# Reading a Nanobody Interface, One Substitution at a Time

The target is an Hpt domain-containing protein from Oxalobacteraceae.

Target sequence: MNTMIYTHCKPALLLDTVGGDREVFLELAEIFVRESTECLAHLTSAAQAGNIVQMGYQSHSLKGTVGPLGANTLTAMLFAIEEECSRKECVCDKQRLARILTELQQVNREMQHYIAHL

Starting nanobody, numbered sequentially along the chain: EVQLQASGGGFVQPGGSLRLSCAASGSLSSYRVVGWFRQAPGKEREFVSAITMGDEVKSYYADSVKGRFTISRDNSKNTVYLQMNSLRAEDTATYYCAPLLGGGFSGGYDYWGQGTQVTVSS

Structures and outcomes alike are computed from modelled complexes, and no experiment has confirmed any of them.

## 1. Gly102 to Leu, Gly103 to Leu

What happens when two neighbouring glycines in CDR3 both become leucine?

Prediction: the pair comes out level with the starting design, which remains the current lead. Gly103 loses its backbone hydrogen bond to target His60, and Leu103 finds no steady partner. Gly102 only grazes target Ser61, Gly64 and Thr65; Leu102 only grazes Pro68. The whole pose shifts, with binder Tyr60 gaining contact with target Leu28 while binder Leu101 loses Ile31. These gains and losses may roughly cancel.

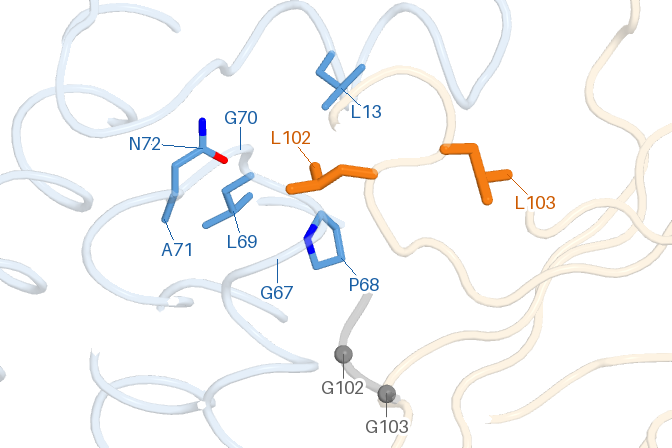
Gly102 to Leu and Gly103 to Leu near target Leu13, Gly67 and Pro68, with the old binder (gray) laid onto the new pose (orange) and target residues in blue. Only one of the repeated predictions is pictured each time, with dashes for its possible hydrogen bonds; the description keeps to bonds found in a majority of the models.

## 2. Val33 to Trp, Gly107 to Tyr

Can CDR1 take a much larger aromatic at position 33 while CDR3 gains one at position 107?

Prediction: the double substitution comes out behind, and the current lead stays. Val33 nestles against target Leu28 and Ile31, while Gly107 has no steady contact. The model does not place the variant with confidence, so its new contacts cannot be read. Trp may simply be too big for the space Val33 fills, but the trial cannot separate it from Tyr107.

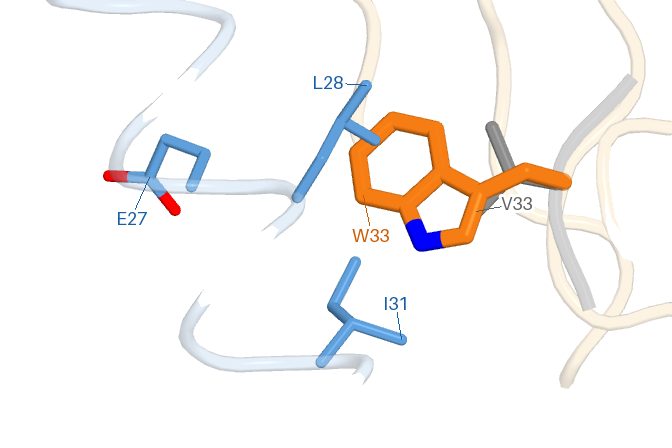
Val33 to Trp near target Glu27, Leu28 and Ile31, with the variant laid onto the earlier design's pose.

## 3. Gly102 to Arg

What if Gly102 in CDR3 becomes a long, positively charged arginine instead?

Prediction: this substitution underperforms in silico, and the current lead is kept. Gly102 lies lightly against target Ser61, Gly64 and Thr65, and no reliable placement emerges for Arg102. Size alone is a weak explanation, since Leu102 held level alongside Leu103. The added charge may suit this spot poorly, though that is an inference.

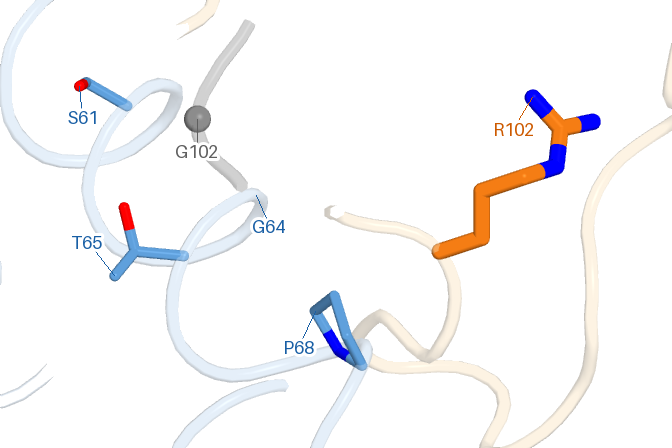
Gly102 to Arg near target Ser61, Gly64, Thr65 and Pro68, with the variant laid onto the earlier design's pose.

## 4. Gly104 to Ser, Phe105 to Leu

Does CDR3 work as well with a small polar residue at 104 and an aliphatic one at 105?

Prediction: the modelled interaction is essentially unchanged, so the current lead stands. Gly104 gives up its backbone hydrogen bond to target His60, leaving Ser104 with only a light touch there. Phe105 brushes His60 and Lys63, whereas Leu105 settles against Lys63. Binder Leu101 also reaches target Phe32. The new nonpolar contacts may offset the lost hydrogen bond.

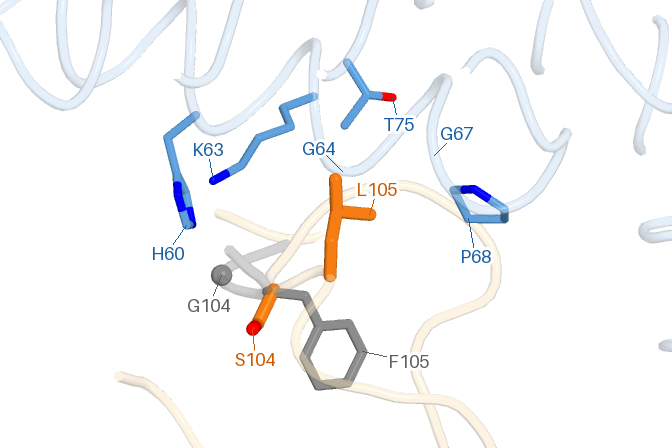
Gly104 to Ser and Phe105 to Leu near target His60, Lys63 and Pro68.

## 5. Lys58 to Ser

How much does the design depend on the positive charge of Lys58 in CDR2?

Prediction: hardly at all; the variant ties with the current lead, which is retained. Lys58 makes only slight contact with target Glu27, and Ser58 makes no steady contact. Although the charges are opposite, the model shows no salt bridge here, so there is little to lose.

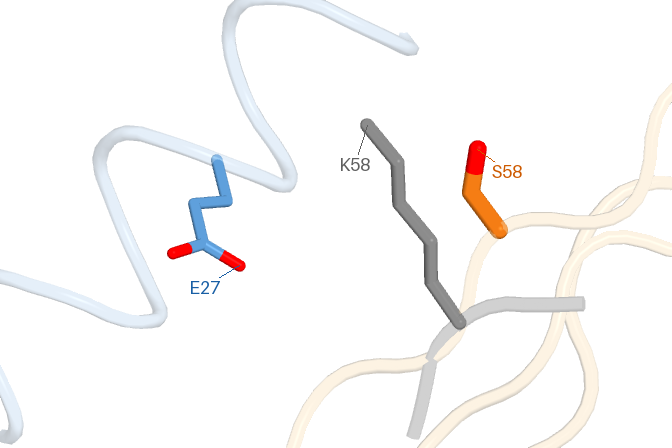
Lys58 to Ser near target Glu27.

## 6. Val33 to Gly

What does CDR1 lose when the side chain of Val33 is removed?

Prediction: the modelled interaction gets weaker, and the current lead stays in place. Val33 rests on target Leu28 and Ile31, a nonpolar patch on the target's helices. Gly33 has no side chain to cover that patch, which probably accounts for the drop. The variant's own pose is too uncertain to show what replaces the contact.

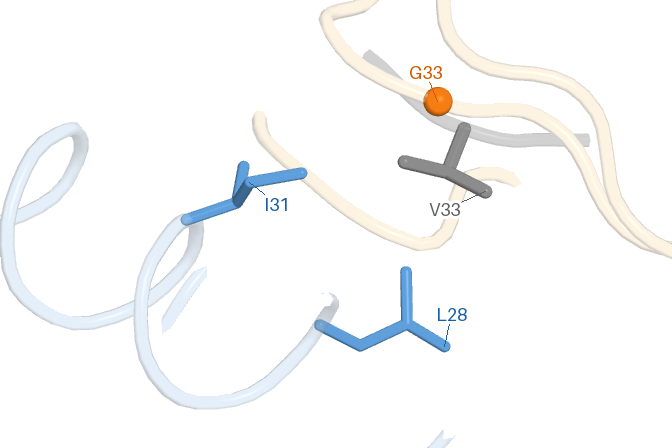
Val33 to Gly near target Leu28 and Ile31.

## 7. Gly104 to His

Will an imidazole ring at position 104 in CDR3 change the outcome?

Prediction: no clear change appears, and the current lead carries on. The backbone hydrogen bond from Gly104 to target His60 disappears, and His104 merely skims the same residue. As with Ser104, losing this one bond is not visibly costly. The contacts do not show what compensates.

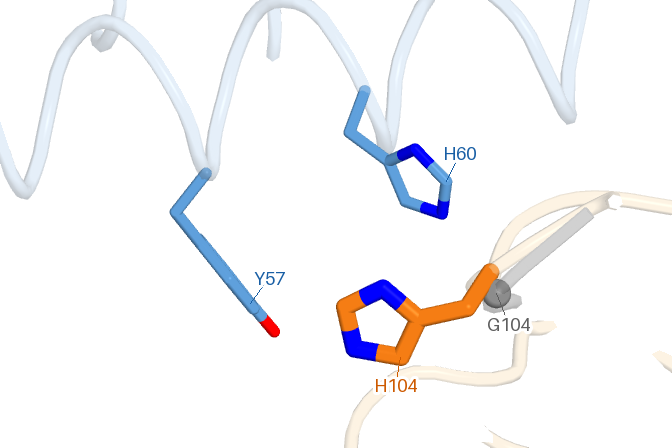
Gly104 to His near target Tyr57 and His60.

## 8. Met53 to Ile

Could swapping one nonpolar residue for another in CDR2 matter?

Prediction: the variant comes out ahead, and Ile53 is carried forward in a new current lead. Neither Met53 nor Ile53 has a steady contact with the target, so the interface does not explain the gain. An effect within the binder itself is possible, but nothing in the contacts demonstrates it.

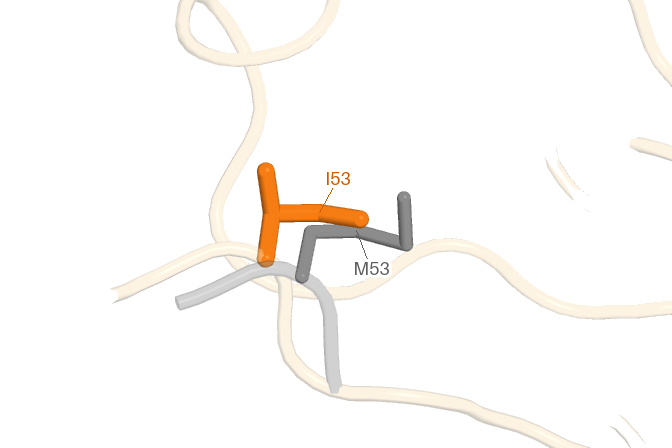
Met53 to Ile, with no target residue close enough to be drawn.

## 9. Phe105 to Gly

In this lead, what does it cost to strip the aromatic ring from position 105 in CDR3?

Prediction: the two designs are about equal, so the current lead keeps its place. Phe105 now lies against target Gly67 and Pro68. Gly105 touches His60, Lys63 and Gly64 only faintly. Losing a large nonpolar surface might be expected to hurt, yet here the prediction is indifferent, and the contacts do not say why.

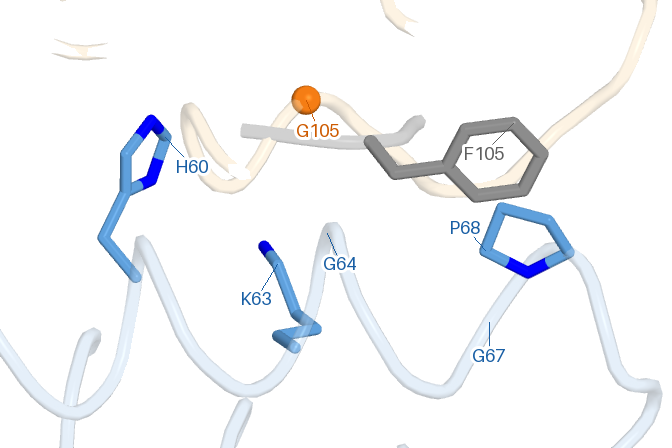
Phe105 to Gly near target His60, Lys63, Gly64, Gly67 and Pro68.

## 10. Arg32 to Phe, Ser106 to Glu

What follows when CDR1 trades a positive charge for an aromatic ring as CDR3 gains a negative charge?

Prediction: the pair outperforms the current lead by a large margin and replaces it. Arg32 forms a salt bridge with target Glu35; binder Phe32 gives that up and packs against Glu35, Cys39 and Thr65. Ser106 barely meets target Lys63, while Glu106 sits near Glu82, a like charge. Elsewhere, binder Leu101 gains target Phe32 and binder Tyr109 gains Pro68. The broader packing of Phe32 is a plausible source of the gain, but the two substitutions are not separated.

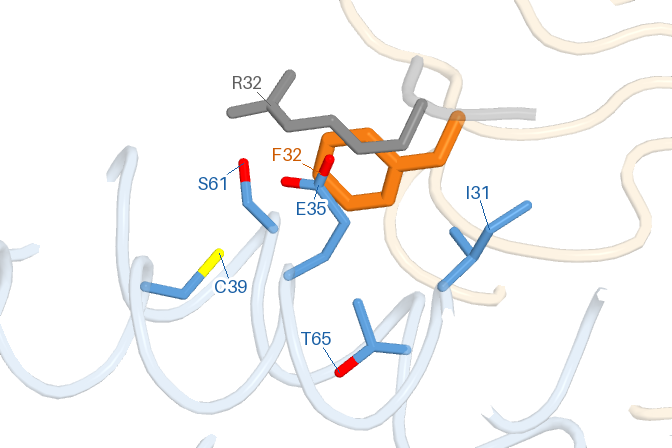
Arg32 to Phe near target Ile31, Glu35, Cys39, Ser61 and Thr65.

## 11. Gly54 to Ser

Does a small polar side chain at position 54 in CDR2 make a difference?

Prediction: it leaves the result about where it was, and the current lead is unchanged. Gly54 has no steady contact with the target, and neither does Ser54. With such a small change away from the interface, a neutral outcome is unsurprising.

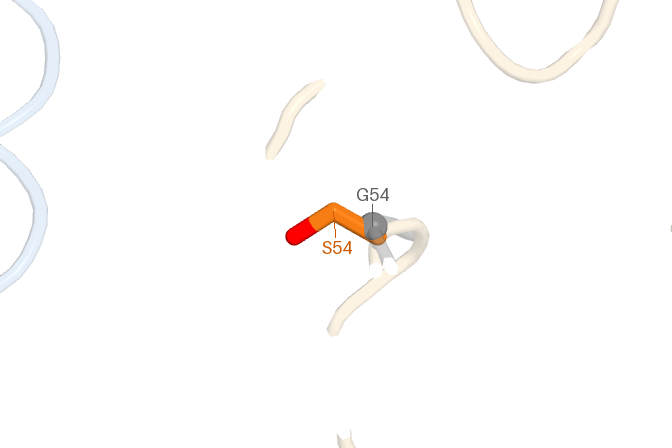
Gly54 to Ser, with no target residue close enough to be drawn.

## 12. Tyr109 to Arg

Near the end of CDR3, can arginine stand in for a tyrosine?

Prediction: the modelled interaction gets stronger, and Arg109 joins the new current lead. Tyr109 packs on target Leu13 and Pro68, and its side chain hydrogen-bonds to the backbone of Pro68. Arg109 exchanges all of this for a salt bridge with target Asp16. The pairing of opposite charges likely explains the improvement, since this substitution was made alone.

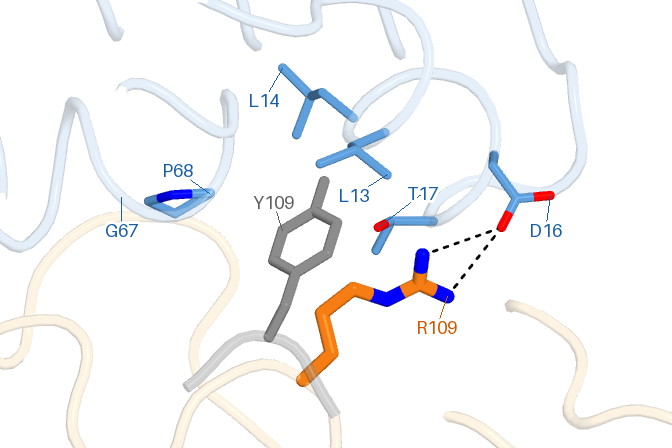
Tyr109 to Arg near target Leu13, Asp16 and Pro68.

## 13. Gly102 to Ser, Phe105 to Ser

Can two small polar residues serve at positions 102 and 105 in CDR3?

Prediction: the variant falls far behind, and the current lead remains. In that lead, Gly102 shares a backbone-to-backbone hydrogen bond with target Gly64; Ser102 has one with Thr65 instead. Phe105 packs on Lys63, Gly67 and Pro68, but Ser105 only brushes His60. The pose also shifts, costing Leu101 its contact with Thr65 and Gly104 its backbone hydrogen bond to Lys63. Lost nonpolar packing may contribute, although Gly105 was tolerated in an earlier lead, so it cannot be the whole story.

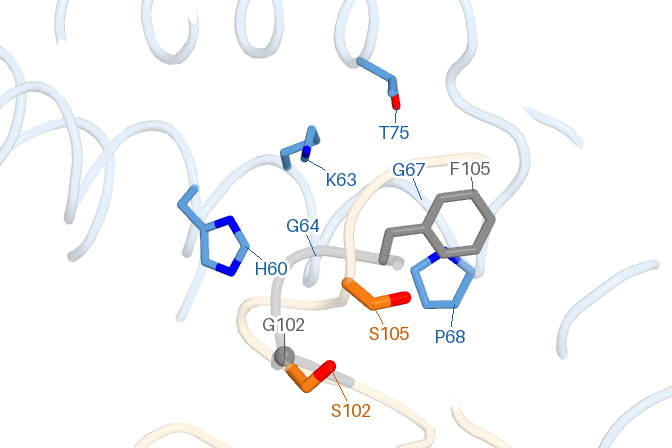
Gly102 to Ser and Phe105 to Ser near target His60, Lys63, Gly64, Gly67 and Pro68.

## 14. Gly104 to Tyr

What if position 104 in CDR3 receives a large aromatic side chain?

Prediction: Tyr104 comes out behind, so the current lead is kept. Gly104 makes a backbone hydrogen bond to target Lys63. Tyr104 loses it but packs on His60 and Lys63. Meanwhile Leu101 loses Thr65 and Phe105 loses Lys63. The bulk of Tyr104 may crowd its neighbours, so that its own new contacts come at their expense.

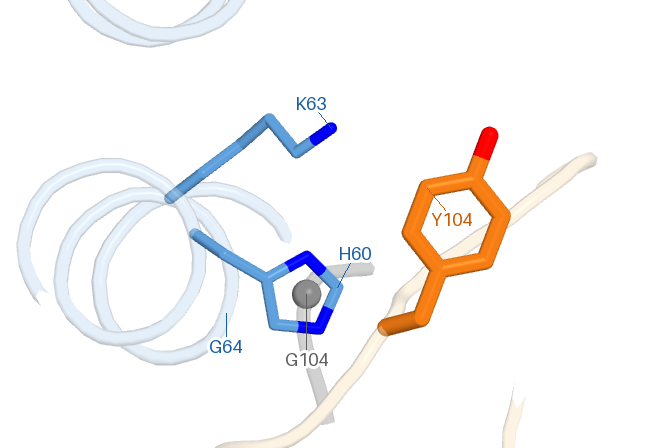
Gly104 to Tyr near target His60, Lys63 and Gly64.

## 15. Val33 to Ala, Gly102 to Ser

How does the design respond to a smaller nonpolar residue in CDR1 together with serine at 102 in CDR3?

Prediction: the modelled interaction gets much weaker, and the current lead holds. Val33 packs on target Leu28 and Ile31, and Gly102 has its backbone pairing with Gly64. With both replaced, the model settles on no trustworthy pose. Ala33 offers less nonpolar surface than Val33, which may matter, but the two effects cannot be divided.

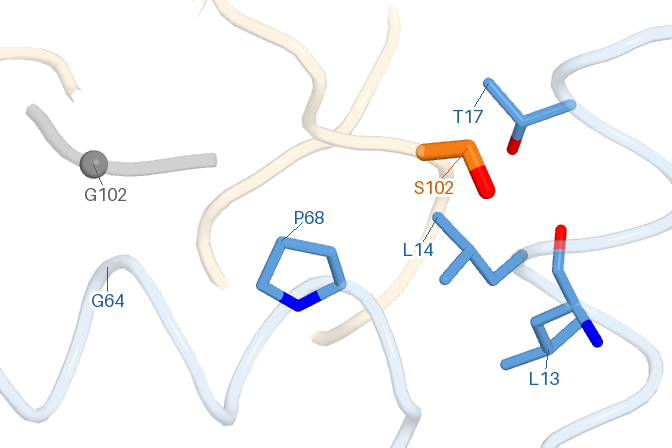
Gly102 to Ser near target Leu13, Thr17, Gly64 and Pro68, with the variant laid onto the earlier design's pose.

## 16. Phe32 to Met, Val33 to Tyr

Can CDR1 swap its aromatic to the neighbouring position, with methionine at 32 and tyrosine at 33?

Prediction: this arrangement underperforms by a wide margin, and the current lead survives. Binder Phe32 packs on target Glu35, Cys39 and Thr65, while Val33 covers Leu28 and Ile31. Neither replacement is confidently placed. Tyr33 may be too large for Val33's position, but the loss of Phe32 could matter just as much.

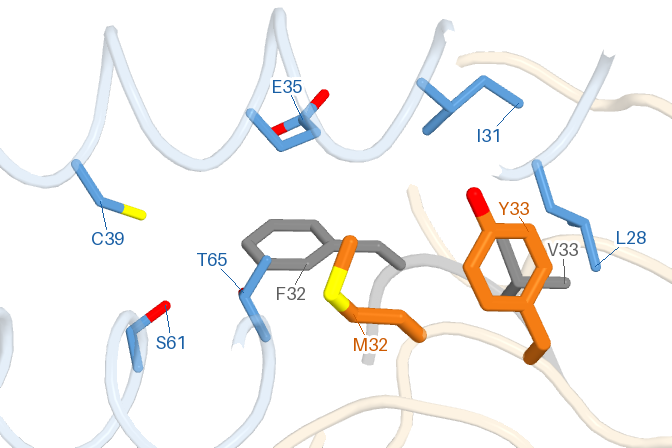
Phe32 to Met and Val33 to Tyr near target Leu28, Ile31, Glu35, Cys39 and Thr65.

## 17. Glu106 to Asn

Does position 106 in CDR3 need its negative charge?

Prediction: apparently not, as Asn106 draws level and the current lead is not replaced. Glu106 packs on target His60, hydrogen-bonds to it and forms a salt bridge with Lys63, but also lies near the like-charged Glu82. Asn106 keeps no steady contact, while Gly104 gains a backbone hydrogen bond to His60. The nearby like charge may offset part of what Glu106 earns.

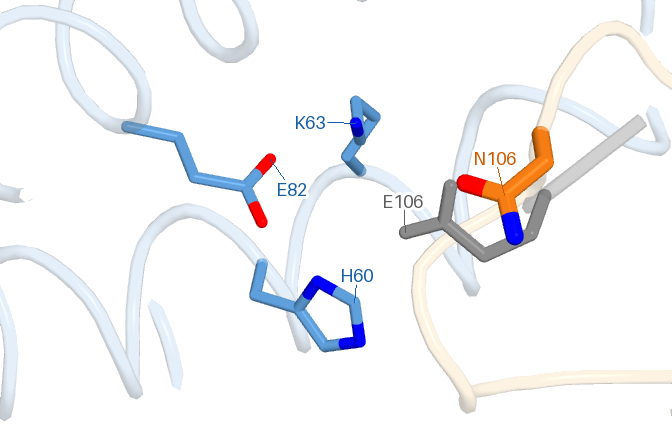
Glu106 to Asn near target His60, Lys63 and Glu82.

The overall best is the lead set in trial 12, carrying Phe32, Ile53, Glu106 and Arg109. It is predicted to be far better than the starting design.

Final nanobody sequence: EVQLQASGGGFVQPGGSLRLSCAASGSLSSYFVVGWFRQAPGKEREFVSAITIGDEVKSYYADSVKGRFTISRDNSKNTVYLQMNSLRAEDTATYYCAPLLGGGFEGGRDYWGQGTQVTVSS

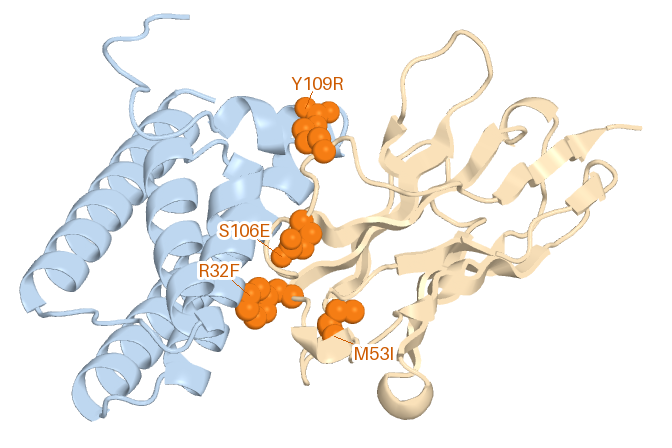
The whole final complex, with the target in pale blue, the binder in pale orange and the side chains that differ from the start as orange spheres.

## What this target wants from a binder

The predictions favor a nonpolar core from CDR1 and CDR3. Position 33 suits a mid-sized nonpolar side chain such as Val, set against target Leu28 and Ile31. Gly alone weakens it, and the variants with Trp, Ala or Tyr also fall behind, though each came with a second substitution. Beside it, an aromatic at position 32 appears to suit Glu35, Cys39 and Thr65, with the caution that Phe32 arrived together with Glu106. Leu101, never varied, supports this core across several target residues.

At position 109, a positive charge is favored to meet target Asp16, the clearest single-substitution lesson at the interface. Position 102 is best left as Gly: Arg alone is worse, and Ser appears only in heavily losing pairs. Position 104 tolerates His, and Ser in a pair, but not bulky Tyr. Position 105 is less settled, since Gly and Leu hold level in earlier leads while Ser fails alongside Ser102; keeping Phe is the cautious choice. Glu106 seems optional. Ile53 helps for reasons the contacts leave open.

What to avoid, then, is bulk at 104, a stripped side chain at 33, and charge at 102.